# Designing a minibinder against a HotDog domain-containing protein from Coniochaeta sp. 2T2.1

Target sequence: MRTWLAGIIPHITFVSSTPQSKDQNATVTFRFAVQPEHSNGFGNLHGGCNSTLFDFCTSAVLGMVNEPGFFFWFGVSRQLNVTYLKPVPVGESVLIESELVHIGKRMAHIKGRMRSERNGVLLCTCEHDKVNTDTNML

Starting binder: MMTPEERKKFRKKRPNISDDELIEVIAELADLDDDEVKKLKKNINDLDDEDEYLLLMNLLSQIIELDPDKFEEAKEVIKKAEDD

All structures and changes in binding described here were predicted, not measured.

## Binder helices 3 and 4

The first design combined N43D, D51N and L54Y. Binder N43 had hydrogen-bonded to the backbone of target P10 and I12, while D51 lay against target F14, and L54 against target A60 and G63. It badly underperformed the starting sequence in silico and could not be placed reliably. Aspartate cannot donate asparagine's hydrogen bonds, and tyrosine may have been too bulky.

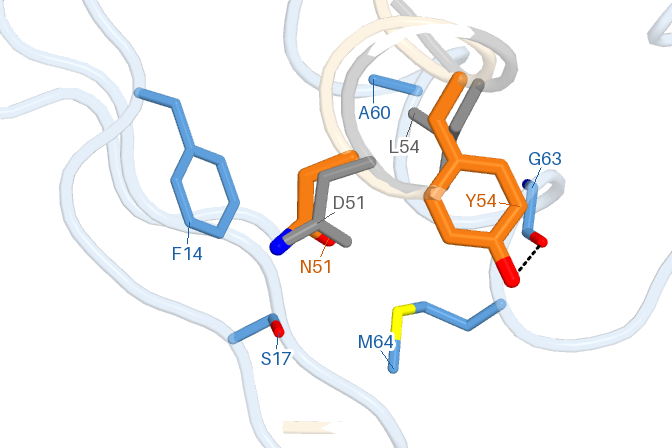
L54Y and D51N near target F14, A60 and G63, with old side chains gray, new ones orange and target residues blue. Here and below, any dashes link polar atoms that lie close in one sampled model; a bond that most other predictions lack is treated as absent in the text.

Next came M2W, L40F, L59W and Q62V. M2 had touched target E67, L40 target I9, L59 target I9 and F56, and Q62 target D55, F56 and S59. The design performed on a par with the parent sequence in silico and was not kept. In a shifted pose, W59 also reached target L5, I8 and I12, but V62 lost the hydrogen bond to target S59, so gains and losses may have cancelled.

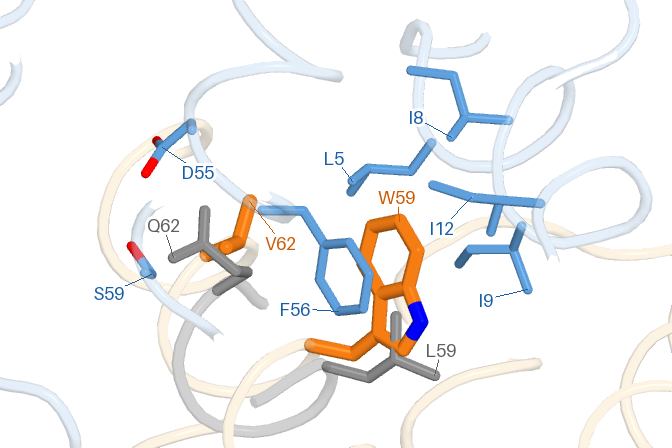
L59W and Q62V among target L5, I9, F56 and S59.

L40V, D51V and E65D altered the contacts with target I9 and F14 and shortened a glutamate that had bonded to target S77 near the like-charged D55. This design outperformed the parent sequence in silico and replaced it. Both valines kept their partners, while D65 only grazed target G75 and V76. Less charge repulsion, or removing a carboxylate from beside an aromatic ring, could explain the gain.

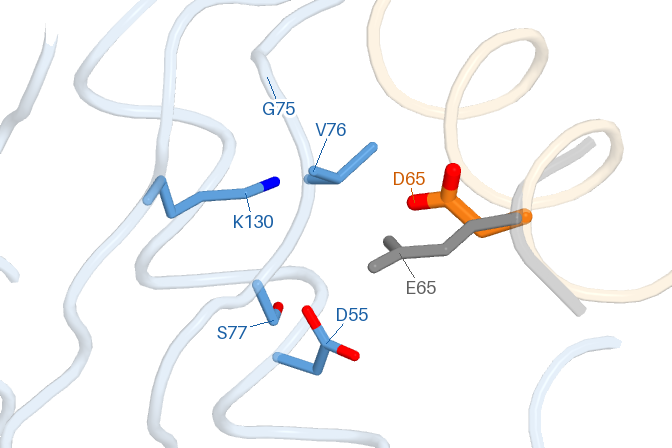
E65D with target D55, G75, V76 and S77.

## The flanking helices and loops

L32D, M57I and I78T replaced residues resting on target A6, F74 and the F72–W73 pair, respectively. In silico, the result underperformed by a wide margin, with no dependable binding mode. Two hydrophobic contacts had become polar, and β-branched isoleucine may have fitted less well than flexible methionine.

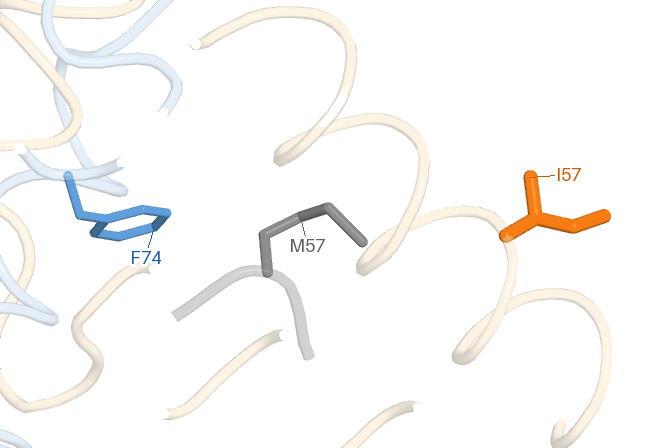
M57I beside target F74, with the variant laid onto the earlier pose.

Another design carried R11T, V40L and E82I. R11 had hydrogen-bonded to target G63 and N66, V40 touched target I9, and E82 brushed target F72. It underperformed in silico. L40 still met target I9, but neither T11 nor I82 held a contact. Threonine was probably too short to replace arginine's bonds.

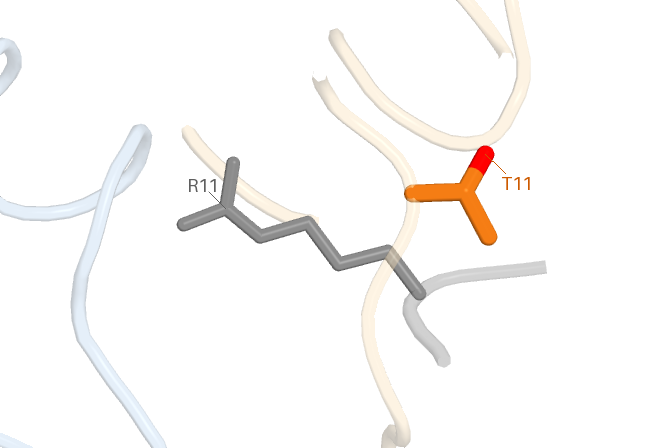
R11T, with the old binder laid onto the new pose and no target residue close enough to draw.

Of the residues changed by E6R, R7F, I63V and E73K, R7 had bonded to the backbone of target M64, V65 and N66, I63 had skimmed target L5, and the others had no lasting partner. The combination outperformed in silico and became the parent sequence. V63 settled against target L5 and binder L66 gained target V76, but F7 held no contact. The contacts did not readily explain the gain.

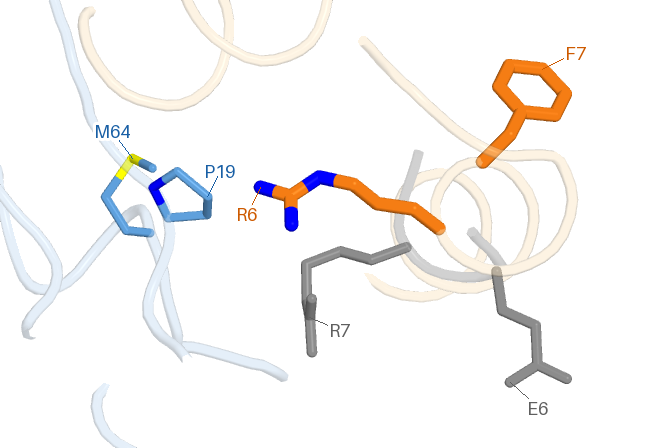
R7F and E6R near target P19 and M64, with the old binder laid onto the new pose.

## Around target P10, F56 and W73

E36D, K39L, L59V and V63A came together. E36 had formed a salt bridge with target R2 and, like K39, leaned on target P10; L59 covered target I9 and F56, and V63 target L5. The design underperformed heavily in silico, and its placement was uncertain. Shortening several side chains at once may have loosened the fit.

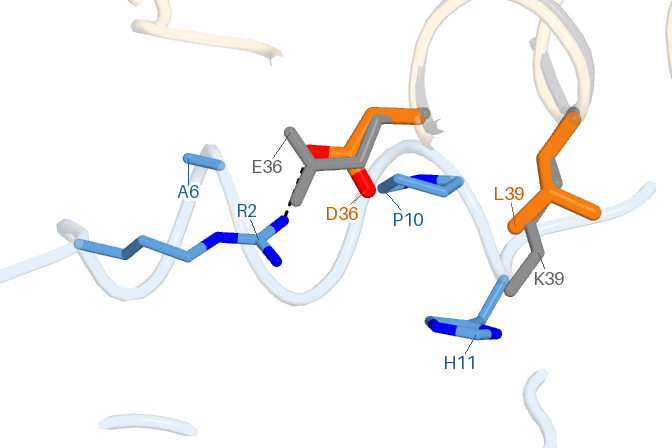
E36D and K39L with target R2, A6, P10 and H11.

R6Y, L55A and L60R changed one residue without a steady partner and two leucines, L55 against target F14 and F30 and L60 against target W73. The parent sequence far outperformed this design in silico. No credible complex emerged, plausibly because one hydrophobic contact had been trimmed and another given a charge.

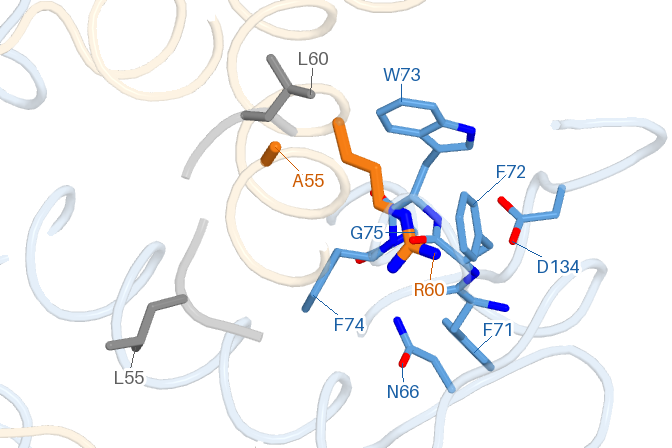
L60R and L55A near target F72, W73 and F74, with the variant laid onto the earlier pose.

With L47T, V51P and I78V, the mutations fell on two residues touching target F14 and one touching target W73. The design markedly underperformed in silico and found no convincing orientation. Proline may have disturbed binder helix 4, while the other mutations offered less hydrophobic surface.

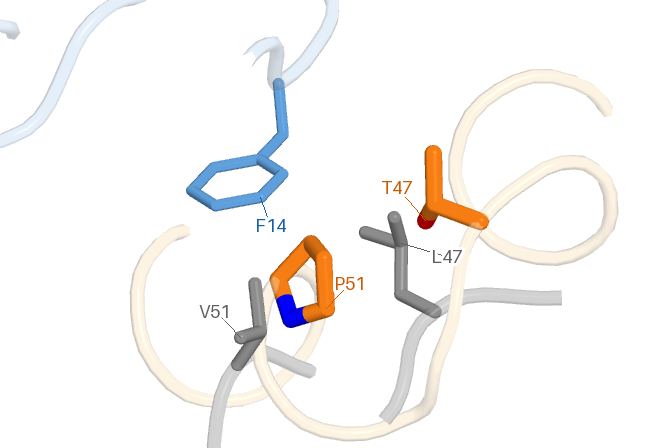
V51P and L47T beside target F14.

E36L, L60A and F71Y replaced the salt-bridge partner of target R2 and two residues lying on target W73, with F71 also meeting target M137. In silico this was far behind the parent sequence, underperforming without a trustworthy pose. Leucine cannot pair with arginine, and alanine probably covered the tryptophan poorly.

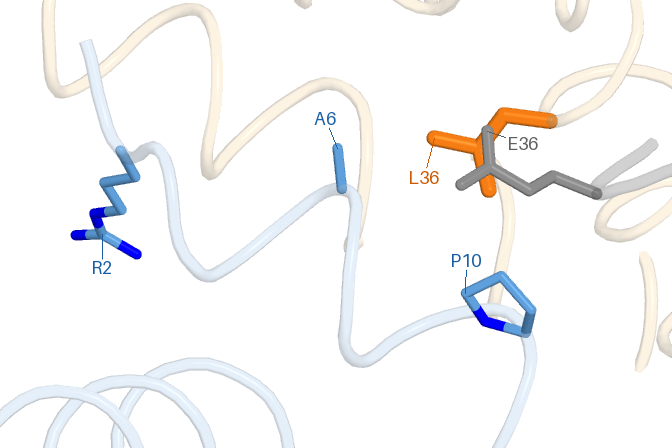
E36L with target R2, A6 and P10.

K39A, L59A and Q62L followed. K39 had contacted target P10, L59 target I9 and F56, and Q62 target L5, D55 and F56, with a hydrogen bond to target S59. The design underperformed substantially in silico. A39 still reached target P10, A59 made only glancing contacts, and L62 kept its neighbours without the hydrogen bond. Thinner packing and a lost polar contact may have added up.

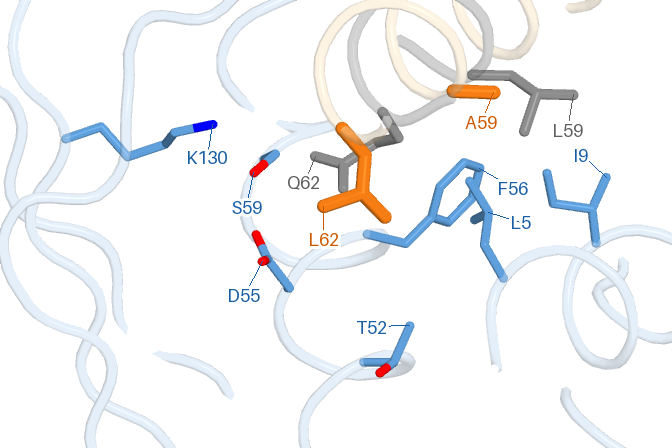
Q62L and L59A among target L5, I9, D55, F56 and S59.

L59A was then combined with E36Q and N58T. Besides L59 on target I9 and F56, this changed the salt bridge to target R2 and an asparagine that had bonded to the target F56 backbone and touched target S59, A60 and F74. The design outperformed in silico and was carried forward. Q36 bonded to the target A6 backbone, T58 nestled against target F56, A60 and F74, and both A59 and binder L55 met target F56. Alanine at 59 was therefore tolerated in this company, perhaps because its neighbours repacked.

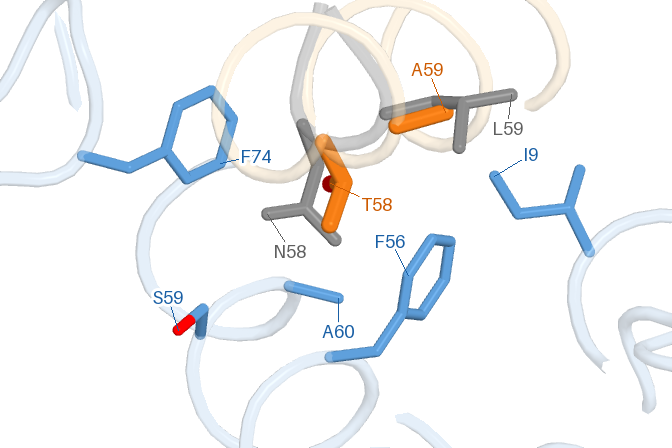
N58T and L59A with target I9, F56, S59, A60 and F74.

## Around target A6 and F14

K9A, L32V, Q36V and V51A shortened four side chains. K9 had grazed target E67, L32 touched target A6, Q36 engaged target A6 and P10, and V51 lay on target F14. The design underperformed in silico. The pose shifted, A9 made no lasting contact, and both valines only brushed the target, though A51 still met target F14. A weaker hold around target A6 was a likely cause.

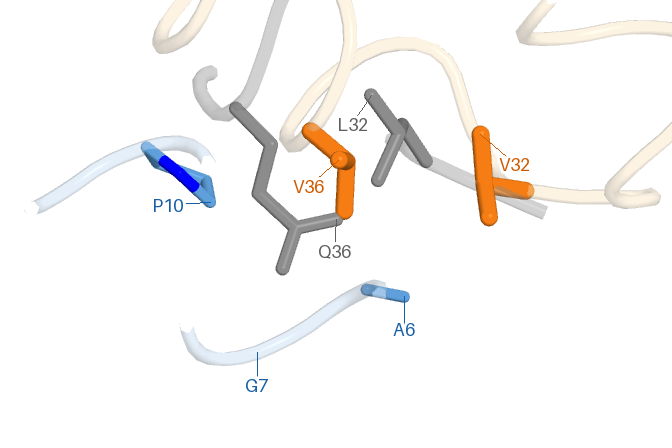
Q36V and L32V beside target A6, G7 and P10.

Q36F, L66Q and I78V removed the hydrogen-bond donor to target A6 and altered contacts with target V76 and W73. This design underperformed severely in silico, leaving the binding mode unresolved. Phenylalanine may have crowded the target helix, although I78V had also appeared in an earlier large loss.

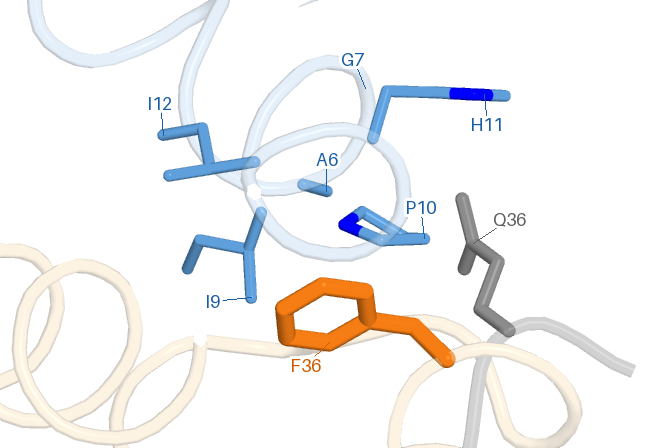
Q36F near target A6, I9 and P10, with the variant laid onto the earlier pose.

In L47V, L54Y and D65S, the old leucines had touched target F14 and target G63 and M64, respectively, while D65 had no regular partner. The design greatly underperformed in silico. The binder moved, and although S65 bonded to the target W73 backbone, V47 and Y54 lost contact. As in the first design, tyrosine may not have fitted against the target helix.

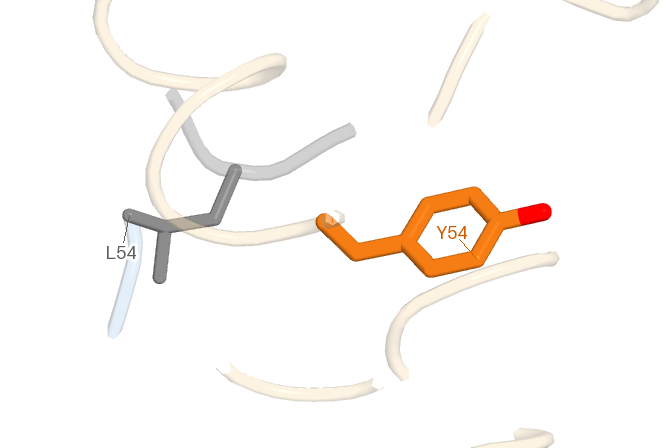
L54Y, with the old binder laid onto the new pose and no target residue close enough to draw.

T3A, L32F and V51G changed a threonine with no steady contact, the leucine on target A6 and the valine on target F14. The design outperformed the parent sequence in silico and was kept. A3 stayed free and G51 scarcely reached target F14, but F32 spanned target A6 and I9. Binder E50 and Y53 gained hydrogen bonds to target S17 and N66. The larger ring may have filled space while glycine let helix 4 settle differently, though neither was tested alone.

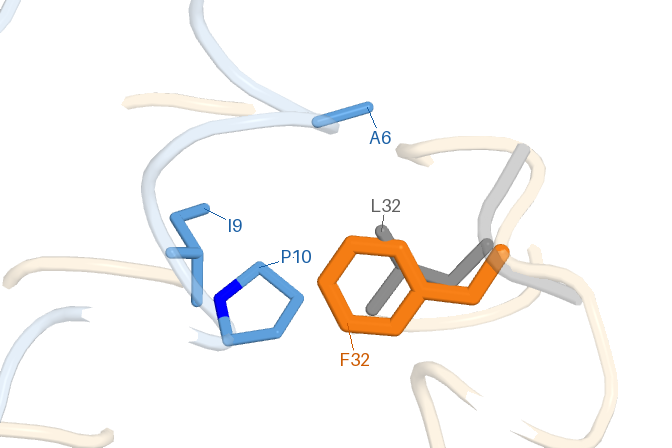
L32F against target A6, I9 and P10.

## What the target wants

That last design was the best overall, far outperforming the starting sequence in silico with a confidently predicted interface.

Final binder: MMAPERFKKFRKKRPNISDDELIEVIAELADFDDDQVKKVKKNINDLDDEGEYLLLMTALSQVIDLDPDKFEKAKEVIKKAEDD

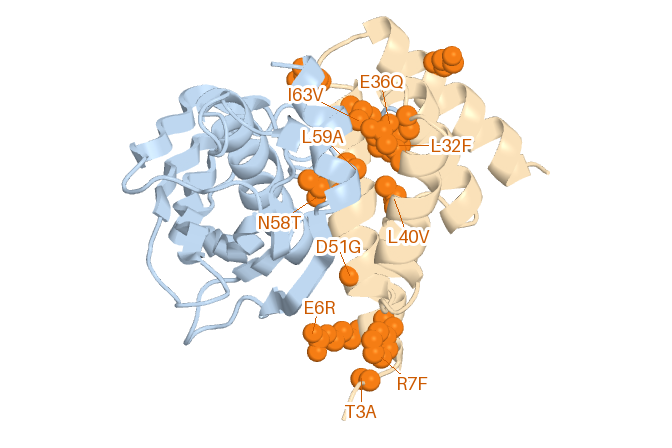
The final complex, with the target pale blue, the binder pale orange and side chains that differ from the start as orange spheres.

The predictions favored a largely hydrophobic interface centred on binder helix 4, although no mutation was tested singly. Binder L47 and L54 covered target F14, while L55, T58 and A59 surrounded target F56. Binder M57, L60, I64 and F71 gathered around target W73. Along the target's L5–P10 stretch, the favored residues were an aromatic at binder 32 and valines at 40 and 63.

The models also favored hydrogen-bond donors at binder Q36, N43 and Q62, paired with the backbone of target A6 and P10 and with target D55. Position 51 did well with valine or glycine, and position 59 accepted very different sizes depending on its neighbours.

The predictions argued against tyrosine at binder 54, proline at 51, hydrophobic residues at 36, charge at 32 or 60, and smaller side chains at 47, 55, 60 or 78. A long acidic side chain at binder 65, close to target D55, also seemed best avoided.